# Mutating a nanobody against thioredoxin

The target was thioredoxin from Mesoterricola: MSTPFPAVDDATFREAVASGTTLVDVWAPWCGACRTLGATLQQLAPALDPALKVVQLDSEANPATAAALGVLALPTLLLFRDGALVGRRVGALGRQGILAFVAGD

The starting nanobody, numbered sequentially along its chain, was: QVQLQESGGGLVQAGGSLRLSCAASGRTSYILTMGWFRQAPGKEREFVAAVDFLDDSTYYADSVKGRFTISRDNAKNTVFLQMNSLKPEDTAVYYCAGSVSIRGPQDESAYDYWGKGTQVTVSS

In silico complex, binder last:
């Protein structure tokens, strides 16, 4: 229940998304909507495909990666498949929205 | 979707320099890699240079290392190819290419979007 998703940073991000399917939760400590989205992701974790990796990127601590990804607003979800950016979604999102987003269509 | 537009090609004497530009427009927020390829008459298209947007890693074909420099302008989704010490062998149509992937930056098949090309001619 209280197992947080792994954090990534400027040094580890590229490798984290290079293979497999990865959902990236881009957030910041001052962002209340990010906190709500993170909590929803934690509640959803048992229902997600076990092959889906979920990682979190603190955009305040990791501004180089946030800039490289063109993140201009928070929260932002990104979906990577084998190193390719295949989805991005800005803004608050509930359970069904997250499930639809990770399904990839 | 994504359009890539090259500029800066032309005729130059051996030993000279040219700077190519490639501007990306449209749905550019998914692009993670941009690169340059070239095709001389009667030859297959070959890799020249690429830049990875996540960590700014650069990649060069052996034939251009030390002479060509790839760079980018974060504000405009524009990449540049500075070509110095040009040789007649560099004569080709130069194509800008873009990818949503960080894998295979030297592999032509990894690129999703292509410009129409710009001619570079190096005279002796």
């Amino acid at each position: 229940m209280s197992t947080p998703f792994p954090a990534v940073d400027d040094a580890t991000f590229r490798e984290a998304v290079a293979s497999g399917t990865t959902l990236v939760d881009v957030w910041a400590p001052w962002c209340g909507a990010c906190r709500t989205l993170g909590a929803t992701l934690q509640q959803l974790a048992p229902a997600l495909d076990p092959a889906l990796k979920v990682v979190q990127l603190d955009s305040e601590a990791n501004p180089a990666t946030a800039a490289a990804l063109g993140v201009l607003a928070l929260p932002t979800l990104l979906l990577f498949r084998d190193g390719a950016l295949v989805g991005r979604r800005v803004g608050a999102l509930g359970r069904q929205g997250i499930l639809a987003f990770v399904a990839g269509d | 979707q994504v359009q890539l537009q090259e500029s800066g090609g032309g005729l130059v004497q051996a030993g000279g320099s040219l700077r190519l530009s490639c501007a990306a427009s449209g749905r550019t927020s998914y692009i993670l890699t941009m690169g340059w390829f070239r095709q001389a008459p009667g030859k297959e298209r070959e890799f020249v240079a690429a830049v990875d947007f996540l960590d700014d890693s650069t990649y060069y074909a052996d034939s251009v290392k030390g002479r060509f420099t790839i760079s980018r302008d974060n504000a405009k989704n524009t990449v540049f190819l500075q070509m110095n010490s040009l040789k007649p062998e560099d004569t080709a149509v130069y194509y800008c290419a873009g990818s949503v992937s960080i894998r295979g930056p030297q592999d032509e098949s990894a690129y999703d979007y292509w410009g129409k090309g710009t001619q570079v001619t190096v005279s002796s």

All structures and binding changes were predicted by a computational model rather than measured.

## 1. D55Y

Versus the starting design, which served as the first baseline, D55Y was predicted to bind worse. In CDR2, D55 had formed a salt bridge with target R14. Tyrosine instead lay against target D10 and R14 and hydrogen-bonded to the D10 backbone, while binder I102 lost touch with target A18. The bulky ring may have disturbed the neighboring fit.

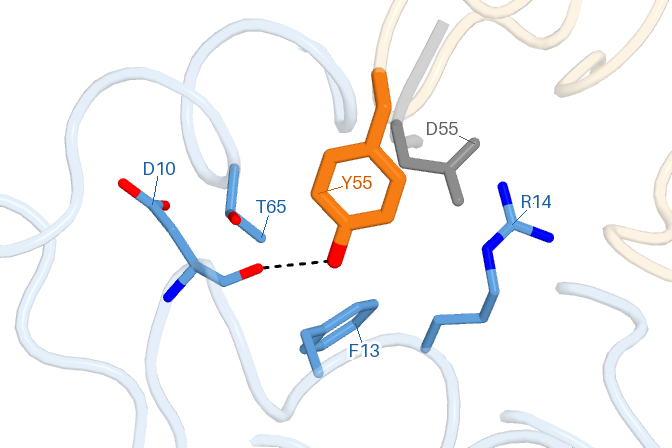
D55Y is shown with the old side chain gray, the new one orange, and target D10, F13, R14 and T65 blue. The close-ups each come from a single predicted structure, whose polar contacts are dashed; the discussion ignores those that don't recur across predictions.

## 2. Y30R + V100T

Summed up briefly, the prediction for Y30R + V100T was far worse. In CDR1, Y30 had rested along the target strand from L85 to R88 and hydrogen-bonded to the R88 backbone. In CDR3, V100 had shared a backbone hydrogen bond with target L85. The variant could not be placed reliably, so its contacts were unknown and neither mutation could be blamed alone.

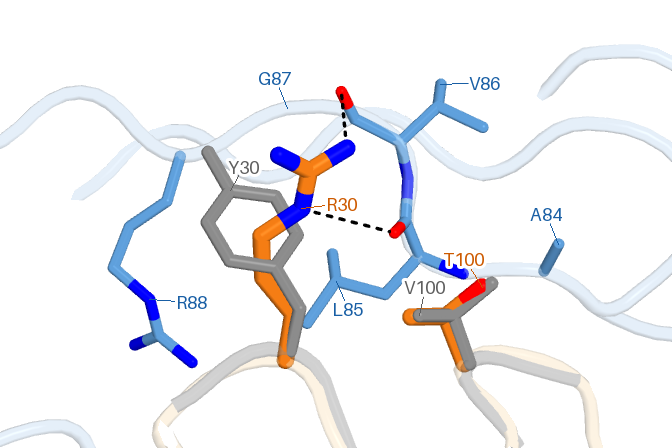
Y30R + V100T is shown with target A84 through R88.

## 3. V100K

Due to V100K, the modelled interaction was reinforced, and this variant became the baseline. Lysine kept the same hydrogen bond to target L85 that valine had made. A bond between backbones can survive a change of side chain, but the contacts did not explain the gain.

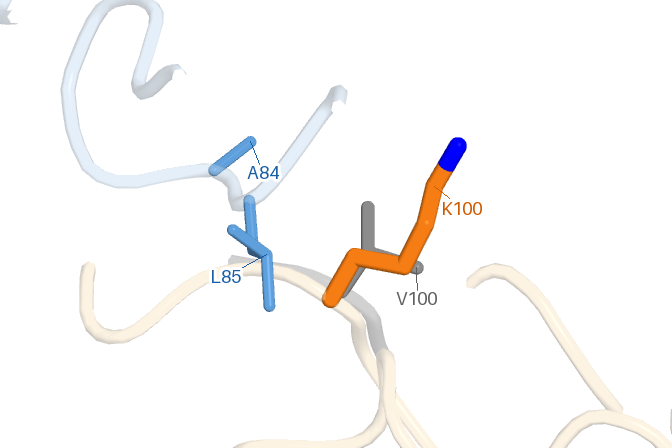
V100K is shown beside target A84 and L85.

## 4. S29Q + Y30V

At a glance, S29Q + Y30V seemed to hurt predicted binding badly. Glutamine preserved serine's packing and backbone hydrogen bond with target R88. Valine, however, only grazed target L85 and R88, giving up tyrosine's broad contact and hydrogen bond. That pointed toward position 30, although the pair did not isolate it.

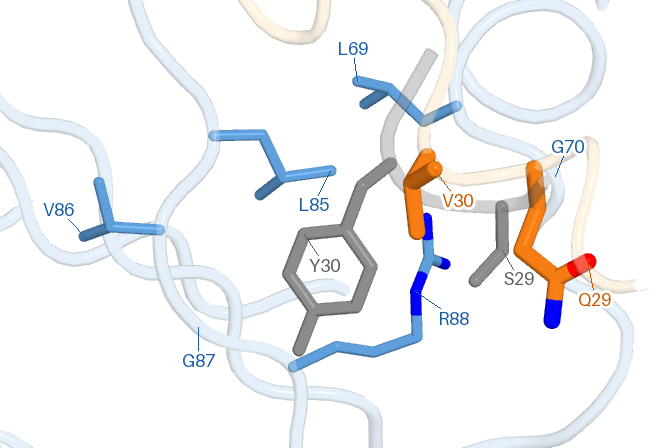
S29Q + Y30V is shown with target L69, G70 and L85 through R88.

## 5. Y30L + S101V

Versus the baseline, Y30L + S101V was predicted to bind far worse. It replaced both the ring lying along target L85 to R88 and the small CDR3 serine touching target A84. No dependable arrangement of the complex emerged, so what either aliphatic replacement did remained uncertain.

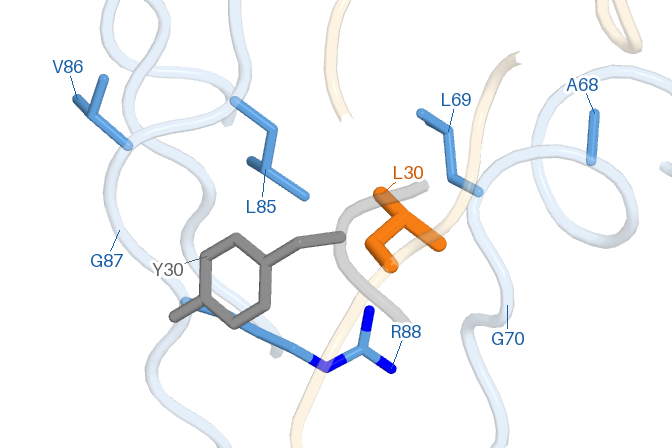
Y30L is shown with target A68 through G70 and L85 through R88.

## 6. D52E + P105V

In a word, the prediction for D52E + P105V was better, and both mutations entered the baseline. In CDR2, glutamate retained aspartate's salt bridge with target R14. CDR3 position 105 made no lasting target contact as either proline or valine. The longer acid may have reached R14 more comfortably, or removing proline may have relaxed the loop, but the two effects were not separated.

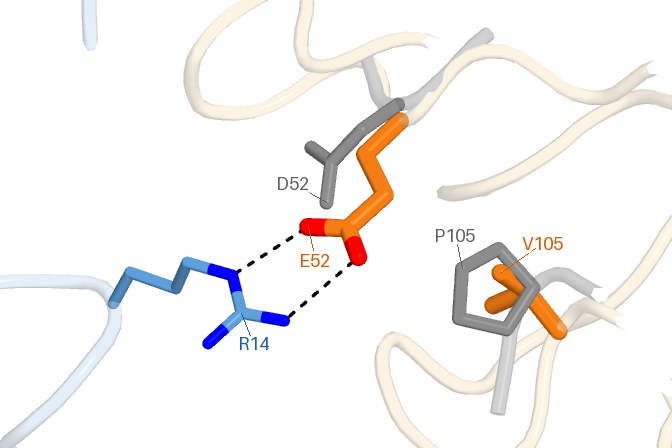
D52E + P105V is shown with target R14.

## 7. D55Y + S101A

Due to D55Y + S101A, the modelled interaction was severely undermined. Y55 traded the salt bridge for packing against target R14 and hydrogen bonds to the backbone of D10, A11 and R14. A101 still touched target A84, and binder Y59 gained a hydrogen bond to target R14.

In CDR3, however, I102 left target A18, and R103 lost its salt bridge to target D82 and its contact with G83. The added hydrogen bonds apparently did not make up for these disruptions.

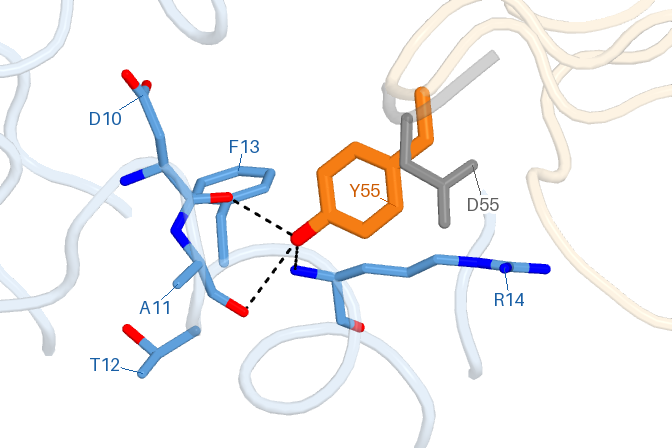
D55Y is shown with target D10 through R14.

## 8. Y30S

On a quick reading, Y30S seemed to hurt predicted binding. Serine scarcely reached target L85 and R88, and binder S29 also stopped packing against R88. This single mutation isolated the value of tyrosine. A hydroxyl on a short side chain apparently could not replace a ring that covered the strand and carried its own hydroxyl much farther out.

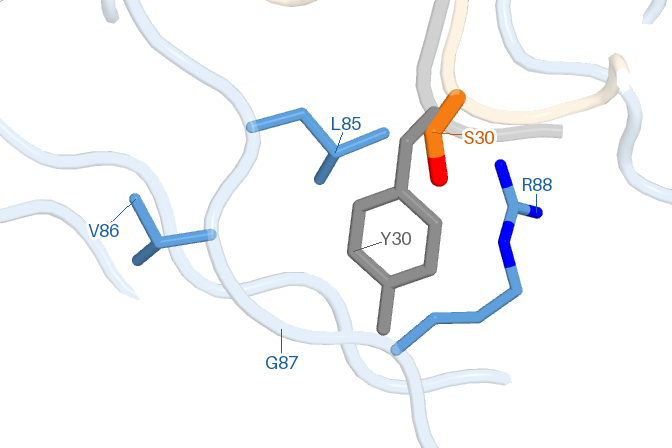
Y30S is shown beside target L85 through R88.

## 9. D55L

Versus the baseline, D55L was predicted to bind about equally well, and it was not adopted here. Leucine packed against target R14 in place of the salt bridge, and binder R103 lost its bridge to target D82. Arginine offers a hydrocarbon stem as well as a charge, so nonpolar contact may have compensated, especially with binder E52 still supplying an acid.

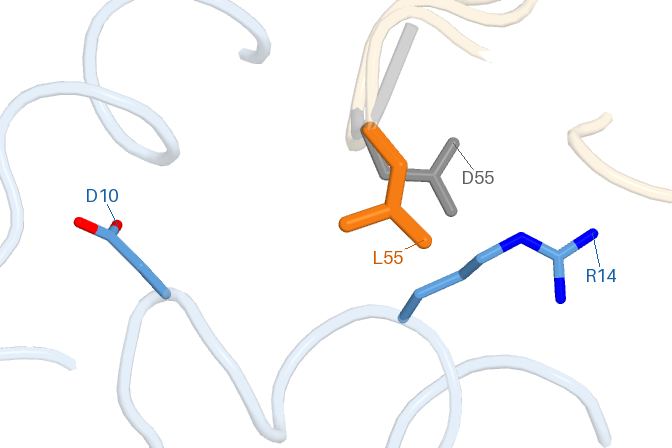
D55L is shown with target D10 and R14.

## 10. R103N

In one word, the computed effect of R103N was neutral, so the baseline stood. This CDR3 arginine had formed a salt bridge with target D82, touched G83 and hydrogen-bonded to the A18 backbone. Asparagine bonded to the backbones of both A18 and D82, suggesting that a small polar group could serve about as well as the charge.

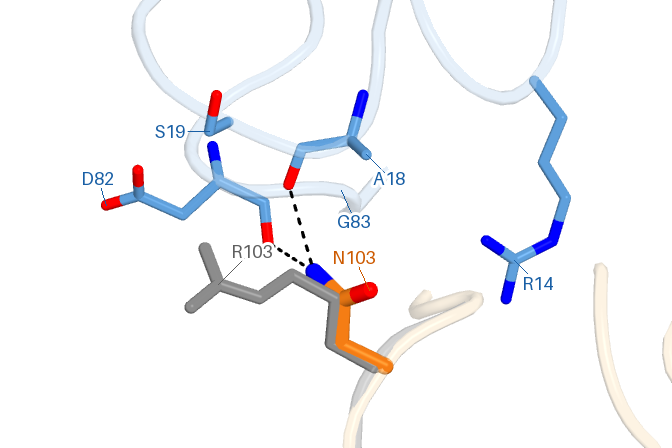
R103N is shown with target R14, A18, S19, D82 and G83.

## 11. D55V

With D55V, the modelled strength of the interaction was essentially undisturbed, and the baseline was kept. Like leucine, valine exchanged the salt bridge for packing against target R14, while binder R103 lost its bridge to target D82. Position 55 thus appeared not to need a charge, making size or shape a likelier reason for tyrosine's poor showing.

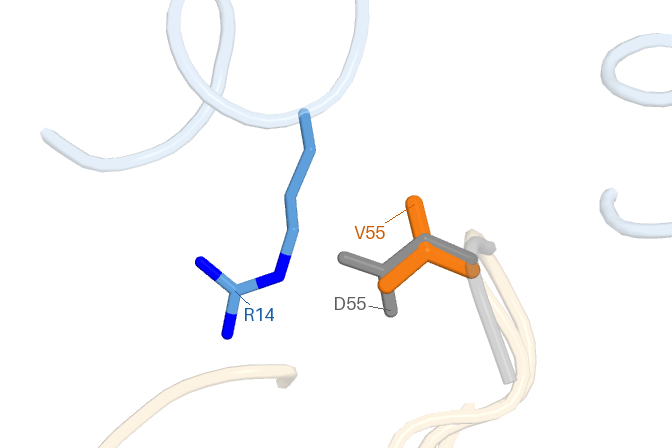
D55V is shown beside target R14.

## 12. R103K

At first sight, R103K seemed neutral for predicted binding, and it was not retained. Lysine kept the hydrogen bond to the target A18 backbone and leaned against that residue, but lacked arginine's contacts with target D82 and G83. Once more, the D82 salt bridge looked dispensable.

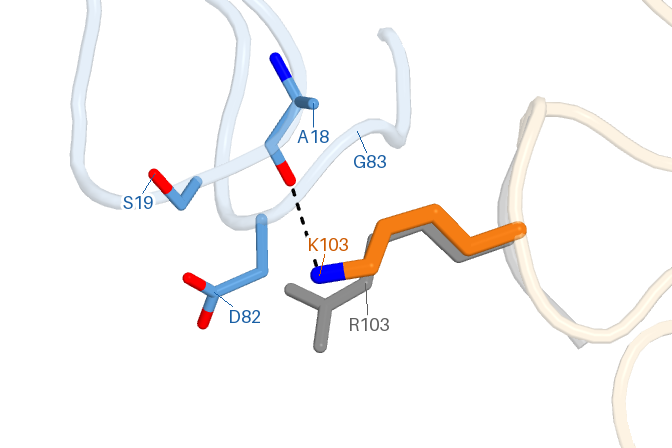
R103K is shown with target A18, S19, D82 and G83.

## 13. E52Y

Versus the baseline, E52Y was predicted to bind far worse. Tyrosine rested against target R14 but could not replace glutamate's salt bridge, and binder R103 lost its contacts with target D82 and G83. Position 52 probably supplied the more important acid for R14, although the ring's bulk could also have contributed.

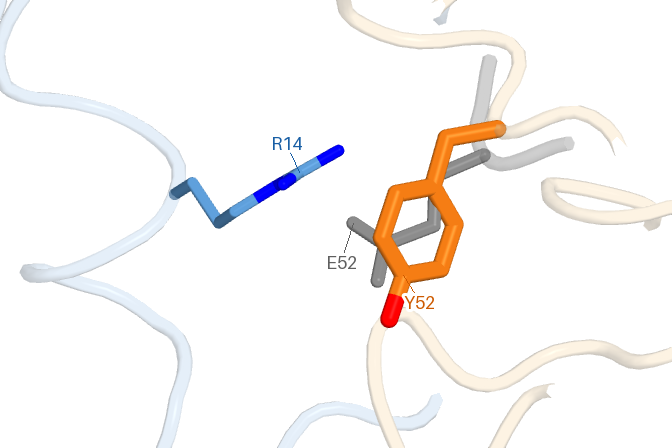
E52Y is shown beside target R14.

## 14. S29D + D55L + R103N

The one-word prediction for S29D + D55L + R103N was better, and all three mutations joined the baseline. D29 kept serine's contacts with target R88 and added a salt bridge to it. L55 packed against target R14, and N103 hydrogen-bonded to the backbones of target A18 and D82, each giving up a salt bridge.

D55L and R103N had each been neutral alone, so the new charge pair was a plausible source of the gain. S29D was not tested by itself, however, and a combined effect remained possible.

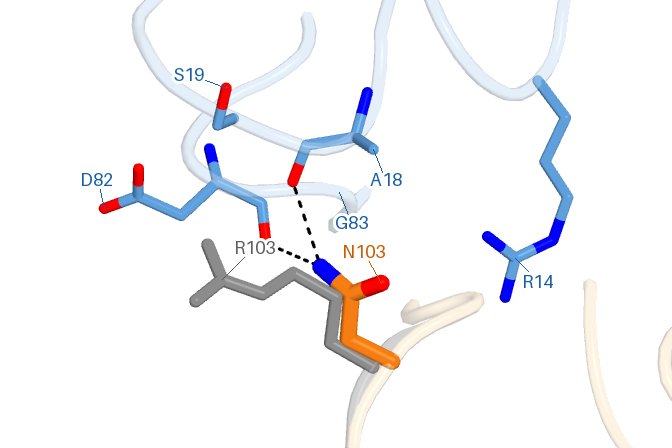
R103N is shown among target R14, A18, S19, D82 and G83.

## 15. L54A

Due to L54A, the modelled interaction was greatly weakened. In CDR2, L54 had nestled against F13, R14 and L69 on the target's helices. Alanine only brushed target F13, T65 and A68, and binder I102 lost contact with target A18. A methyl group was probably too small to cover this largely hydrophobic patch.

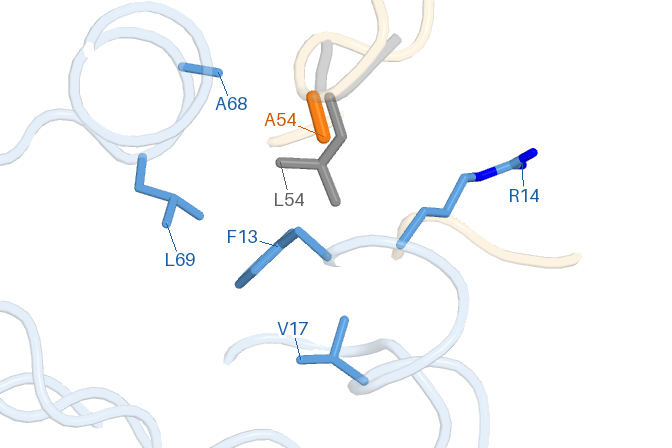
L54A is shown with target F13, R14, V17, A68 and L69.

## 16. E52Y + L54Y + N103D

In brief, E52Y + L54Y + N103D seemed to hurt predicted binding severely. The nanobody shifted on the target. Y52 replaced the salt bridge with a hydrogen bond to target R14 and touched A68, Y54 left leucine's patch for target G70, and D103 abandoned asparagine's hydrogen bonds to lie against target R14.

Binder L32 and L55 gained contacts, but D29 lost its salt bridge and packing with target R88, and Y30 lost its hydrogen bond there. The disruption thus reached unmutated CDR1 and could not be assigned to one mutation, though E52Y had already been costly alone.

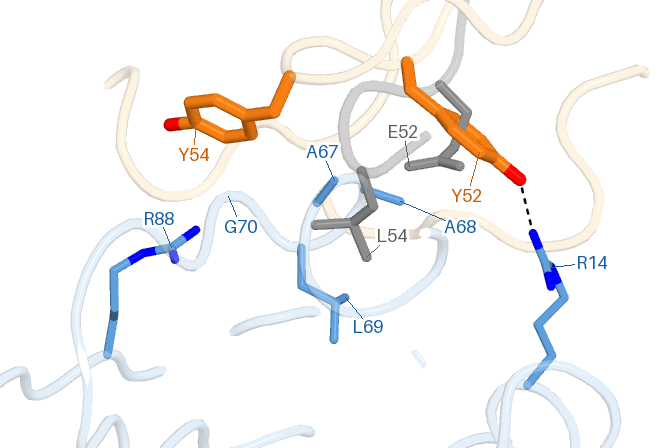
L54Y + E52Y is shown with target R14, A67 through G70 and R88, with the old binder laid onto the new pose.

## 17. L54E + N103D

Versus the baseline, L54E + N103D was predicted to bind far worse. E54 touched target F13 and hydrogen-bonded to T65, but brought its negative charge close to target D10. D103 swapped asparagine's hydrogen bonds for a salt bridge with target R14. Meanwhile, binder L55 lost target R14, and I102 lost its packing against target A18 and G83. Repulsion and lost packing plausibly outweighed the new bridge.

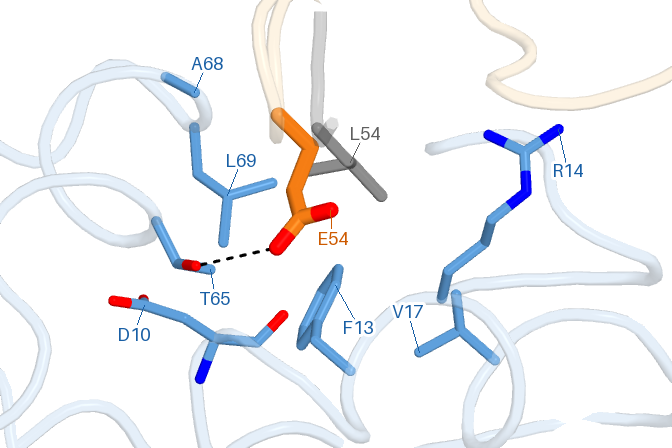
L54E is shown with target D10, F13, R14, T65 and L69.

## 18. L54D

Put shortly, the prediction for L54D was far worse. Aspartate made only glancing contact with target R14, T65 and A68. Binder L32 gained target L69, but L55 and I102 lost their packing against target R14 and A18, respectively. A short, charged side chain seemed poorly suited to the nonpolar surface that leucine had covered.

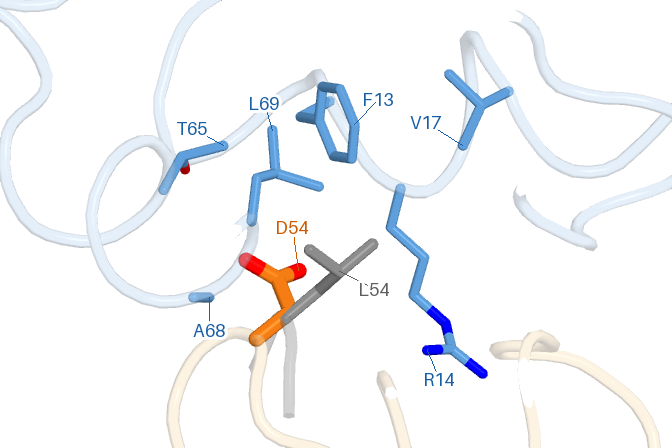
L54D is shown with target F13, R14, T65, A68 and L69.

## 19. L32F

Due to L32F, the modelled interaction was undermined, and leucine stayed. In the baseline, this CDR1 residue had rested against target F80, whereas phenylalanine contacted target L69 and L85. Both side chains were hydrophobic, so the difference probably lay in size and shape.

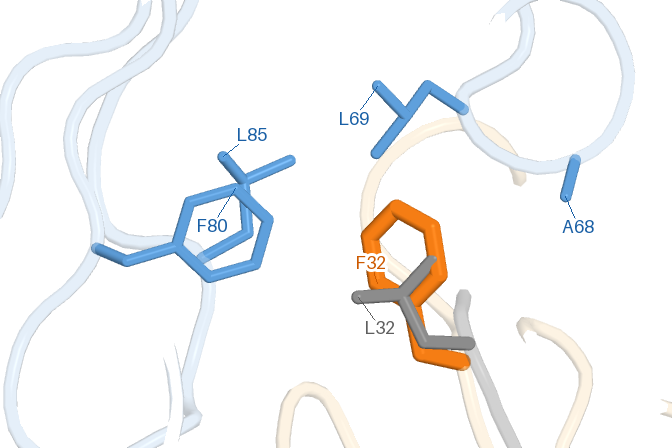
L32F is shown with target A68, L69, F80 and L85.

## The resulting design and its lessons

The best design was variant 14, which carried S29D + D52E + D55L + V100K + R103N + P105V. It was predicted to bind far better than the start, with a confidently modelled interface.

Its sequence was: QVQLQESGGGLVQAGGSLRLSCAASGRTDYILTMGWFRQAPGKEREFVAAVEFLLDSTYYADSVKGRFTISRDNAKNTVFLQMNSLKPEDTAVYYCAGSKSINGVQDESAYDYWGKGTQVTVSS

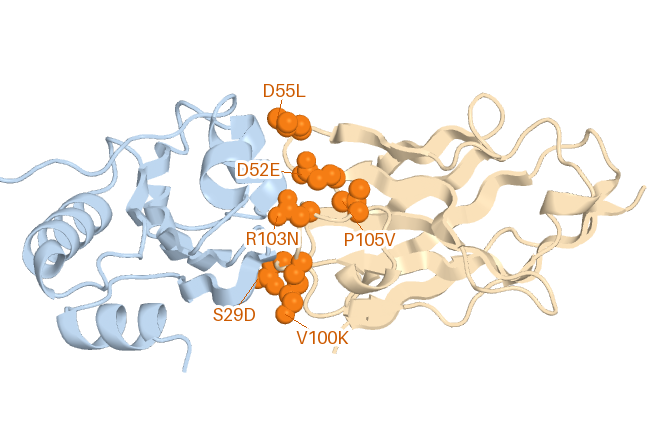
The whole final complex is shown with the target pale blue, the binder pale orange, and side chains that differ from the start as orange spheres.

Along the target strand from A84 to R88, the predictions favored tyrosine at binder position 30, accompanied in the best design by an acid at 29 facing target R88. Lysine was preferred to valine at 100, although both bonded to target L85 through the backbone. Binder S101 touched target A84, and I102, never mutated, spanned target R14, A18 and G83. V105 arrived together with E52, and its own role remained unknown.

Around the target helices, the predictions favored leucine at binder position 54 against target F13, R14 and L69, and an acid at 52 paired with R14. Nearby, leucine at 32 suited target F80. There was more freedom at binder position 55, which accepted aspartate, leucine or valine, and at 103, where arginine, lysine and asparagine all hydrogen-bonded to the target A18 backbone.

The predictions argued against replacing binder Y30, shrinking L54 or making it acidic, and placing aromatic rings at 32, 52 or 55. Overall, they favored keeping the close packing of Y30 and L54 while offering an acid to each of the target arginines R14 and R88.